Reshaping a minibinder for an IS3/IS911 family transposase

The binder covers the tail end of an IS3/IS911 family transposase from Alphaproteobacteria. This surface is a leucine-rich helical stretch, edged with charged side chains, that runs into a short loop ending in tryptophan.

The target sequence is: MAILDHGQKQRTRDVPSSGLTTPDRIQKQIIAILKEQEAGVPVSDLCRKHGVSDASIYKWKARFGGMEVSETKRLRALEDENAKLKRMLADAMLDNVALKDLLGKKW

The starting binder, a three-helix design of 78 residues, is: SGPRVEEARRRLEKAISIARIMIYAFRDEPEVRRRFESIARRLEEIYREVTEDNIDEMIGRAQAYGAEMGALIYELKQ

In silico complex, binder last:
């Protein structure tokens, strides 16, 4: 999932590098911002401090609220695996004899 | 029920099971899930309605929904 809805920019201002891939680094920074909010920092202060919109903070909170960095990495890995399994399932179903029998010439 | 109706129902049961598997697998994608749900409902209607008198019509309808299901599955493979 891309953090930015409309921009082509992949860099976020002041996001520290931690050796993660670019999407993982962005997700780690999001969780850090959300943890500040959970600790009581006003959303307006977070917007000013991190150079982000309040809409972004609320969007991120809906997706990642209450999650640790390791949990967001695991969530992404599971989402990627799920997408792969769905494609493999579709491929197997196209070869399924039941579908071929339904479309066959004579019943 | 004659042998053709019994065979039609057997094929419909198997096709419905494909649709139900896809409904579960794509339960988190409402647009995809709803398309398979529609196909499953239509196939289930045919299963209930098929008789010796209407079987050729029902096979035609079932094959149209089977083709729709195949096309949808092909889209998802991409």

All structures and changes in binding described here are computed predictions, not measurements.

The site runs from Asn82 to Trp107 of the target, so every lower residue number below belongs to the binder. The binder's first and third helices lie along the site, with Trp107 at one end and Lys86 at the other. Each candidate is built from the best design so far, called the reference, and compared with it.

The first candidate, E7D+F26Q, is expected to reduce affinity sharply. In the first helix, position 7 only grazes target Trp107 with either acid, while Gln26 gives up most of the contact that Phe26 makes with target Lys86. The salt bridge from Glu29 to that lysine also goes, as does the contact between Ile21 and target Met93. Losing the ring is a plausible cause, though neither substitution is tested alone.

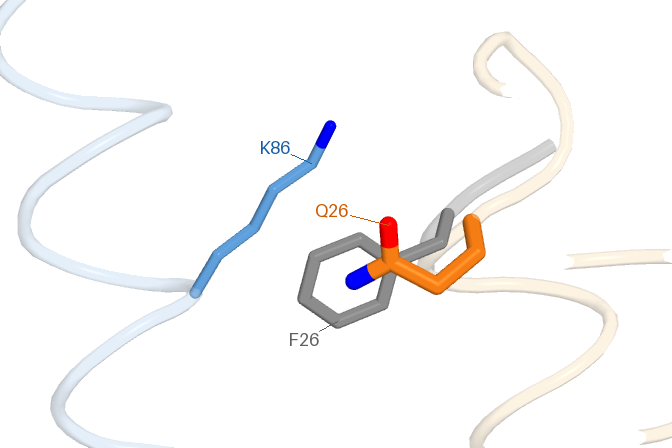
F26Q beside target Lys86, with the old side chain in gray, the new one in orange and the target in blue. Each close-up shows one of several predicted models, with close polar atoms joined by dashes; the text goes by what most predictions agree on, which may be fewer bonds.

With L76Y, predicted affinity is lower. Both side chains at this third-helix position merely brush target Arg87 and Ala90, so the larger ring adds no contact. Elsewhere Ile21 loses Met93, which may reflect a small shift in fit.

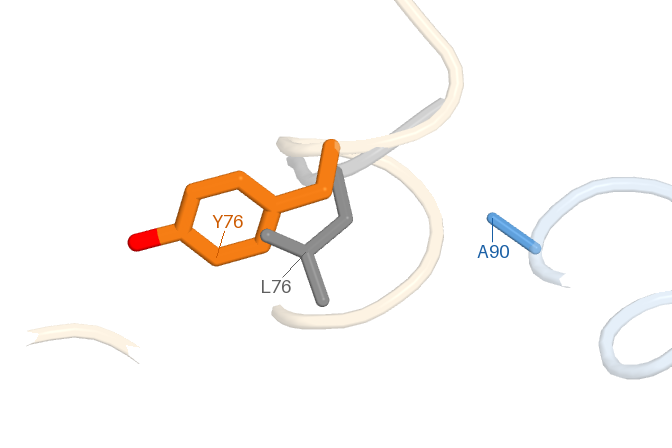
L76Y beside target Ala90.

R11W is expected to reduce affinity. From the first helix, Arg11 hydrogen bonds to the target backbone at Asp101 and Lys106 and rests against Trp107. Tryptophan keeps the Trp107 contact, reaches Lys105 and bonds to the Leu102 backbone instead. Meanwhile Gln63 loses its own bond to Leu102, and Lys14 and Ile18 leave target Ala98. A rigid ring seems a poor replacement for arginine's long reach and multiple donors.

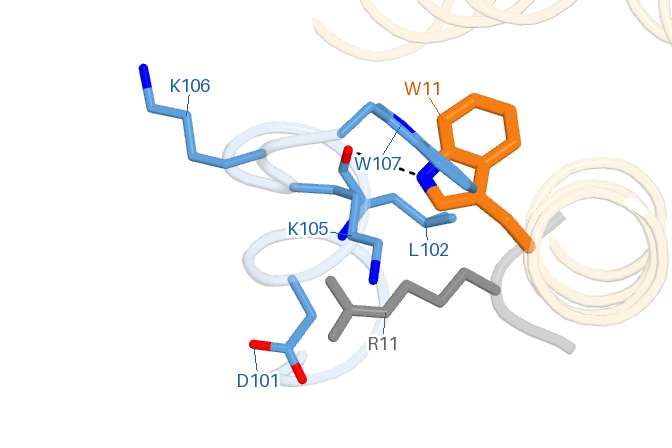
R11W among target Asp101, Leu102, Lys105, Lys106 and Trp107.

R11S also gives lower predicted affinity. Serine hydrogen bonds to Asp101 and still meets Trp107, but the bond to Lys106 is gone. Glu7 and Gln63 pick up target Lys105, while Ala15 loses Leu102 and Gln63 loses Gly104. Both replacements suggest that arginine's span across the target backbone is worth keeping.

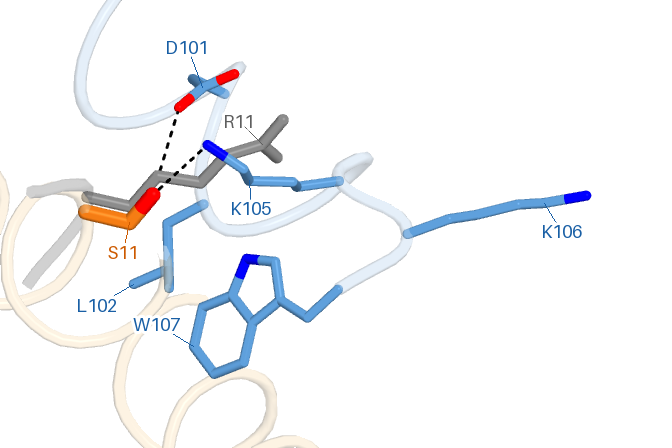
R11S among target Asp101, Leu102, Lys105, Lys106 and Trp107.

For A8Q+A62G, predicted affinity is lower. These alanines, in the first and third helices, both touch target Trp107, and neither replacement does. Ile59 loses that ring too, and Arg11 loses its backbone bonds. Together the substitutions appear to loosen the cradle around the target's tail.

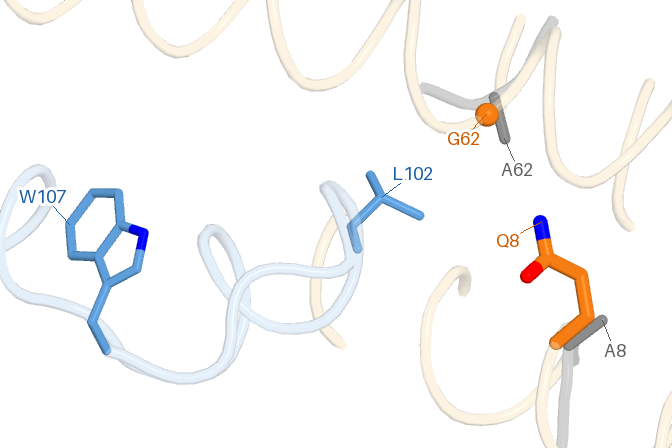
A8Q+A62G near target Leu102 and Trp107.

K14G is expected to enhance affinity, and it becomes the reference. Lys14, in the first helix, lies against target Ala98, which glycine hardly reaches. No new contact appears, so the contacts do not explain the gain.

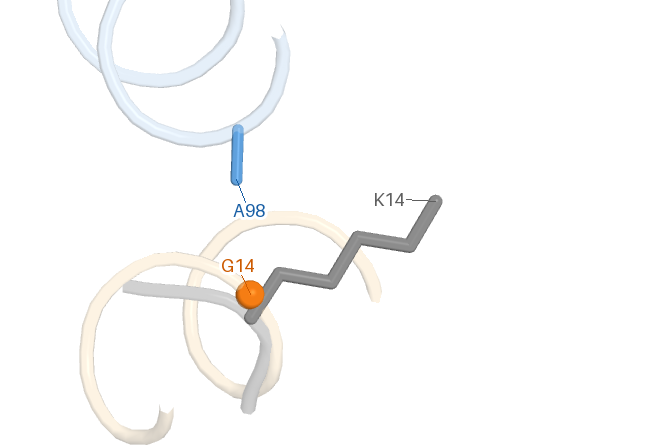
K14G beside target Ala98.

Predicted affinity is far lower with I18T+Q63E. Ile18 sits in the middle of the interface against target Met93, Asn96, Ala98 and Leu99, whereas the smaller, more polar threonine only skims Met93. Glu63 loses glutamine's contact with Trp107 and its bonds to the backbone of Leu102 and Gly104, consistent with a carboxylate's inability to donate hydrogen bonds. Ala15 also parts from Leu102. Either substitution could account for the drop.

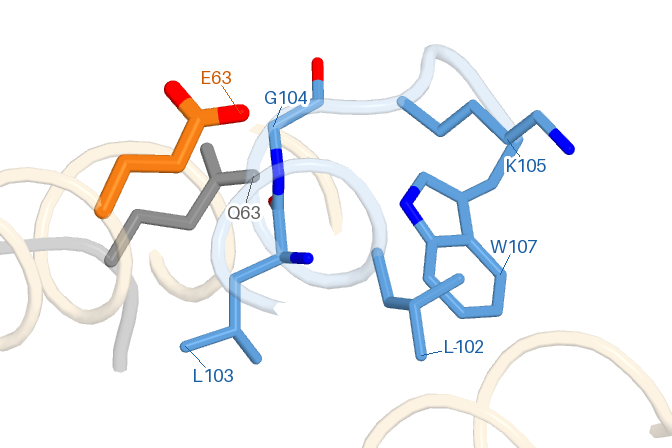
Q63E near target Leu102, Leu103, Gly104, Lys105 and Trp107.

D28N+E29D leaves predicted affinity about the same, and the reference stands. Both original loop residues form salt bridges with target Lys86, and neither replacement holds a lasting contact. Such bridges may be worth little at the rim of an interface, where water competes for the charges.

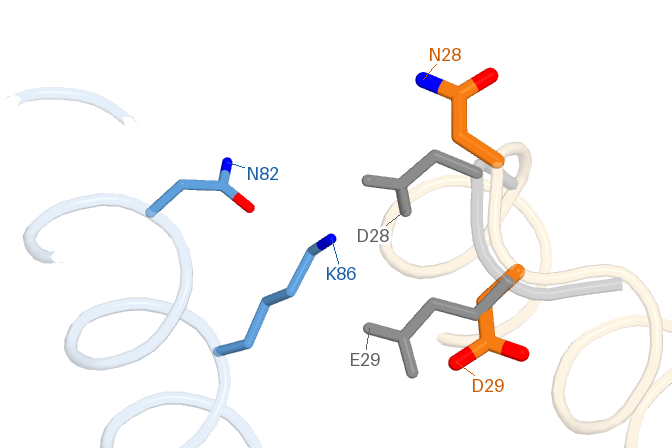
D28N+E29D near target Asn82 and Lys86.

A8I+A15I is expected to reduce affinity. Along the first helix, Ile8 still meets Trp107, and Ile15 reaches target Leu99 as well as Leu102. However, Ile18 loses Ala98 and Leu99, and Ile21 loses Met93. The added bulk may hold the rest of the helix away from the target.

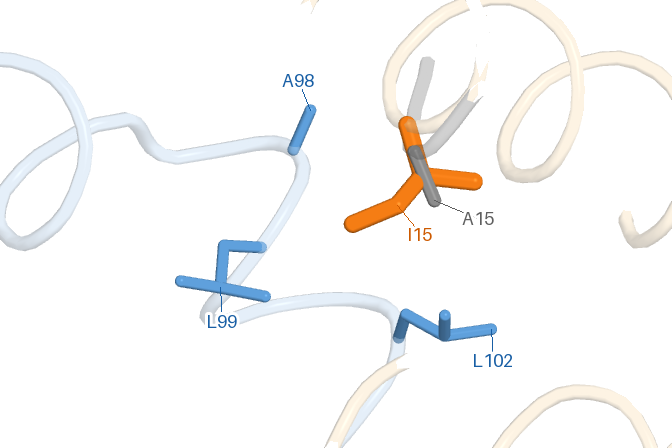
A15I near target Ala98, Leu99 and Leu102.

With G70A+I73L, predicted affinity is higher, and both substitutions join K14G in the reference. In the third helix, Leu73 covers the same target residues as isoleucine: Ala90, Met93 and Leu94. Ala70 adds a light touch on Leu103 to those on Leu94 and Leu99, and Lys77 settles back against Ala90. Alanine and leucine both favor helices more than the residues they replace, which may help, but their contributions cannot be separated.

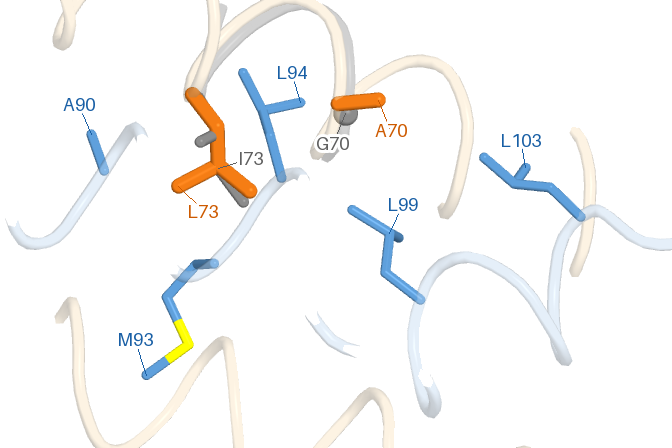
G70A+I73L facing target Ala90, Met93, Leu94, Leu99 and Leu103.

L12F makes no appreciable difference to predicted affinity and is not kept. Leu12, in the first helix, scarcely reaches target Leu102, while phenylalanine lies against both Leu102 and Trp107. Ala15 loses Leu102 in exchange, so gain and loss may cancel.

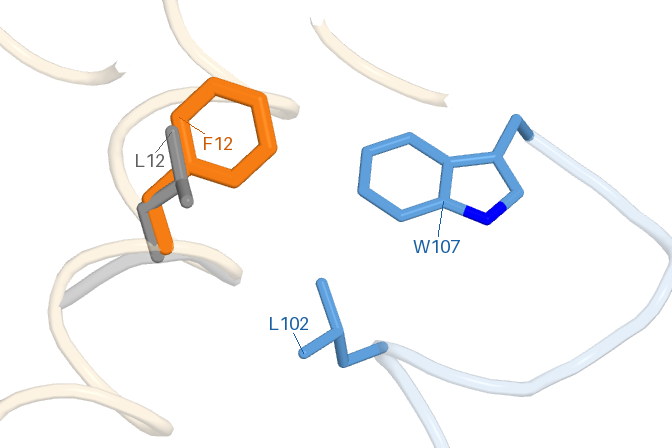
L12F beside target Leu102 and Trp107.

Predicted affinity holds about level with Y74N, so the reference keeps its tyrosine. Asparagine maintains this third-helix position's contact with target Leu94, suggesting that an aromatic ring is not needed here.

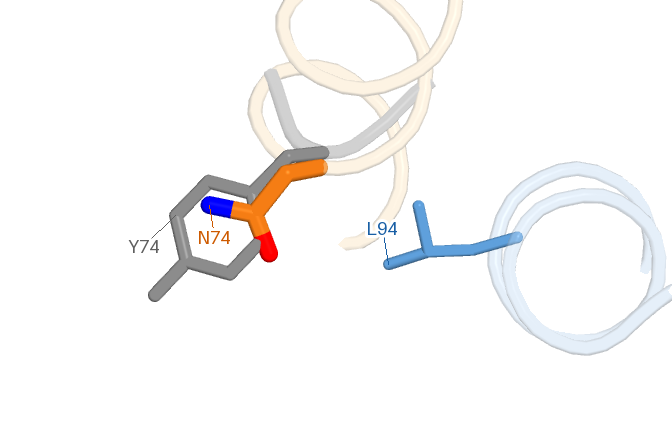
Y74N beside target Leu94.

A62W+L73Y is expected to reduce affinity greatly. In the reference, Ala62 sits just within reach of target Leu102 and Trp107, and Leu73 fits against Ala90, Met93 and Leu94. The candidate cannot be placed reliably on the target, so its contacts are unknown. Crowding by one or both large rings is a reasonable guess.

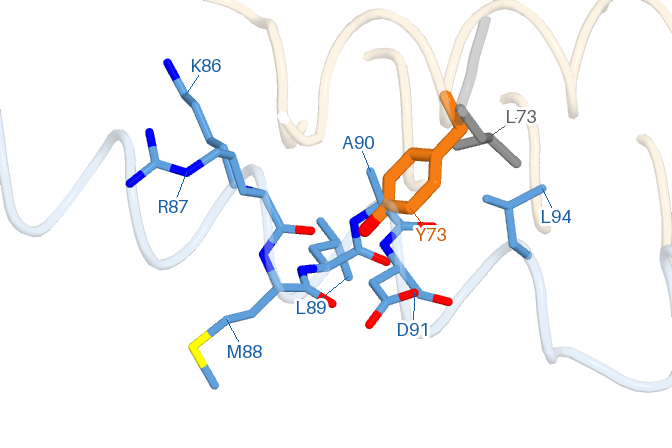
L73Y, with the candidate laid onto the reference's pose, near target Lys86, Arg87, Ala90, Asp91 and Leu94.

Y74H+L76Y has lower predicted affinity. His74 retains Leu94, while Tyr76 grazes target Lys86 and Arg87 where leucine grazes Arg87 and Ala90. Ile21 again loses Met93. L76Y alone shows the same loss and outcome in the starting design, making the tyrosine the likelier cause.

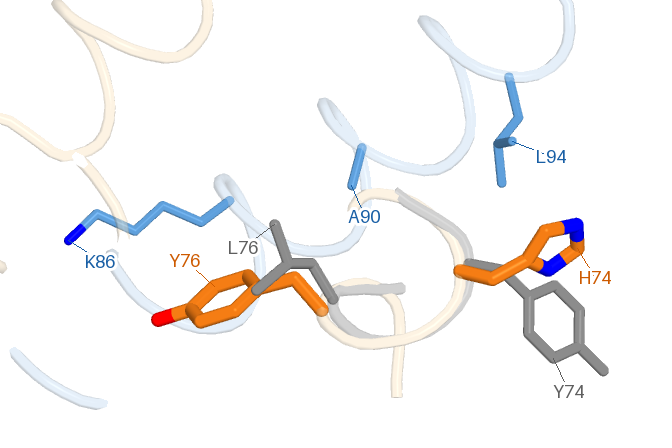
Y74H+L76Y near target Lys86, Ala90 and Leu94.

With D28S, predicted affinity is essentially unchanged, and the reference stays. The loop's Asp28 salt bridge to target Lys86 dwindles to a faint contact, and Ile21 loses target Leu89. As with D28N+E29D, this charge appears dispensable.

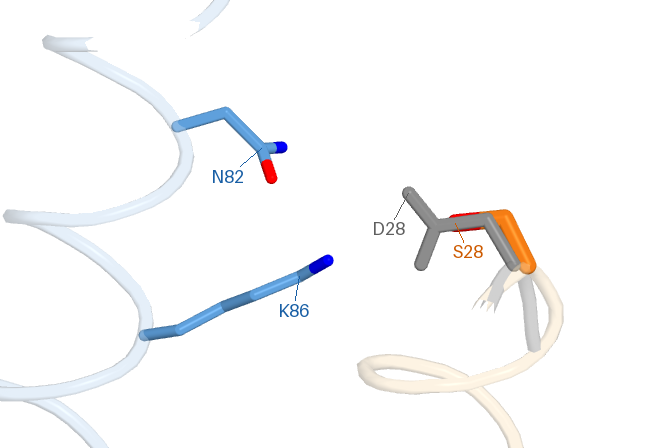
D28S near target Asn82 and Lys86.

L73S+Y74S gives much lower predicted affinity. Ser73 keeps target Leu94 but loses Ala90 and Met93, and Ser74 only skims Leu94. Met22 takes up contact with Met93 as Ile21 lets go. Since position 74 tolerates polar asparagine, the loss of hydrophobic bulk at 73 is the stronger suspect, although neither serine is tested alone.

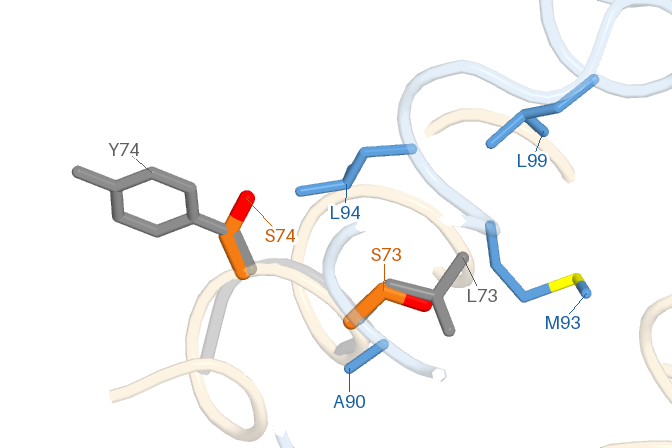
L73S+Y74S facing target Ala90, Met93, Leu94 and Leu99.

I59A+A70L is expected to leave affinity about where it is and is not carried forward. In the third helix, Ala59 still meets target Trp107, and Leu70 makes fuller contact than alanine with Leu94 and Leu99. Arg4 and Leu12 also engage Trp107, with the arginine bonding to its backbone. The contacts alone do not explain why these additions bring no benefit.

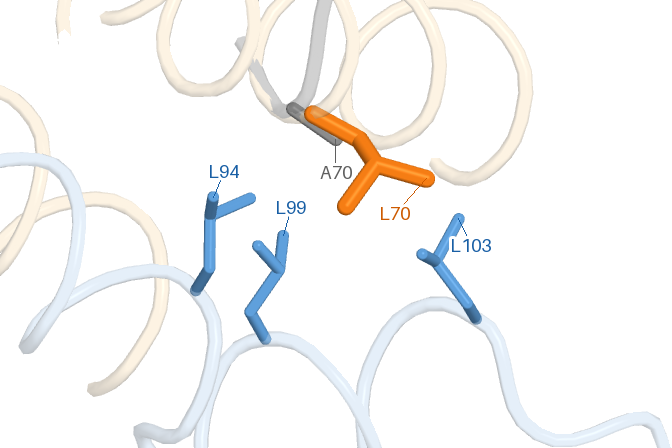
A70L near target Leu94, Leu99 and Leu103.

For P30G+E52P, predicted affinity is similar to that of the reference, which stands. Position 30 in the second helix and position 52 in a loop have no persistent contact with the target before or after, which fits the neutral result.

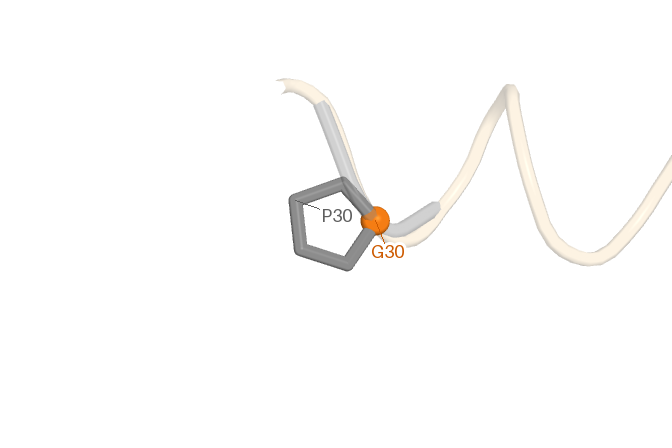
P30G, with no target residue near enough to draw.

G66K+L76F is expected to reduce affinity steeply. In the reference's third helix, Gly66 lightly touches target Leu99, Leu102 and Leu103, and Leu76 brushes Arg87 and Ala90. No dependable complex emerges for the candidate. A long, charged lysine probably suits that leucine patch poorly, but Phe76 may share the blame, given how tyrosine fares there.

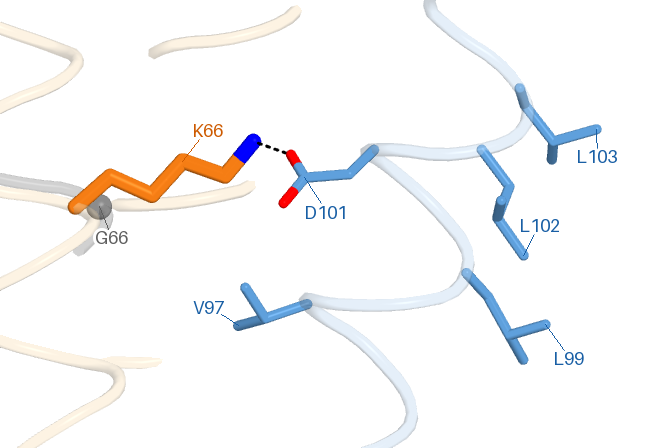
G66K near target Val97, Leu99, Asp101, Leu102 and Leu103.

The best design overall carries K14G+G70A+I73L. Its predicted affinity is far higher than that of the starting binder, and its interface is modelled with confidence.

Its sequence is: SGPRVEEARRRLEGAISIARIMIYAFRDEPEVRRRFESIARRLEEIYREVTEDNIDEMIGRAQAYGAEMAALLYELKQ

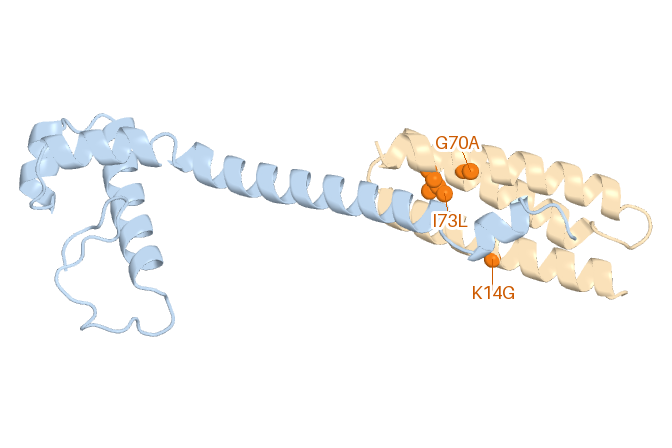
The whole final complex, with the target in pale blue, the binder in pale orange and the side chains that differ from the start as orange spheres.

For this target, the predictions favor medium-sized hydrophobic side chains along the helical stretch. Binder Ile18 and Leu73 cover the surface from target Ala90 to Leu99, with Ile21, Met22 and Phe26 extending the contact toward Lys86 and Lys77 pairing with Asp91. At the tail, they favor hydrogen bond donors that reach the target backbone, as Arg11 and Gln63 do. They also favor small residues at binder positions 8, 14, 15, 62 and 66, although only position 14 is tested alone.

The binder's loop charges and position 74 look more forgiving, and position 70 accepts alanine or leucine in the combinations tried. The predictions argue against replacing Arg11, putting an aromatic ring at 76, crowding the close approaches to the target's leucines, or trading the central hydrophobic side chains for small polar ones.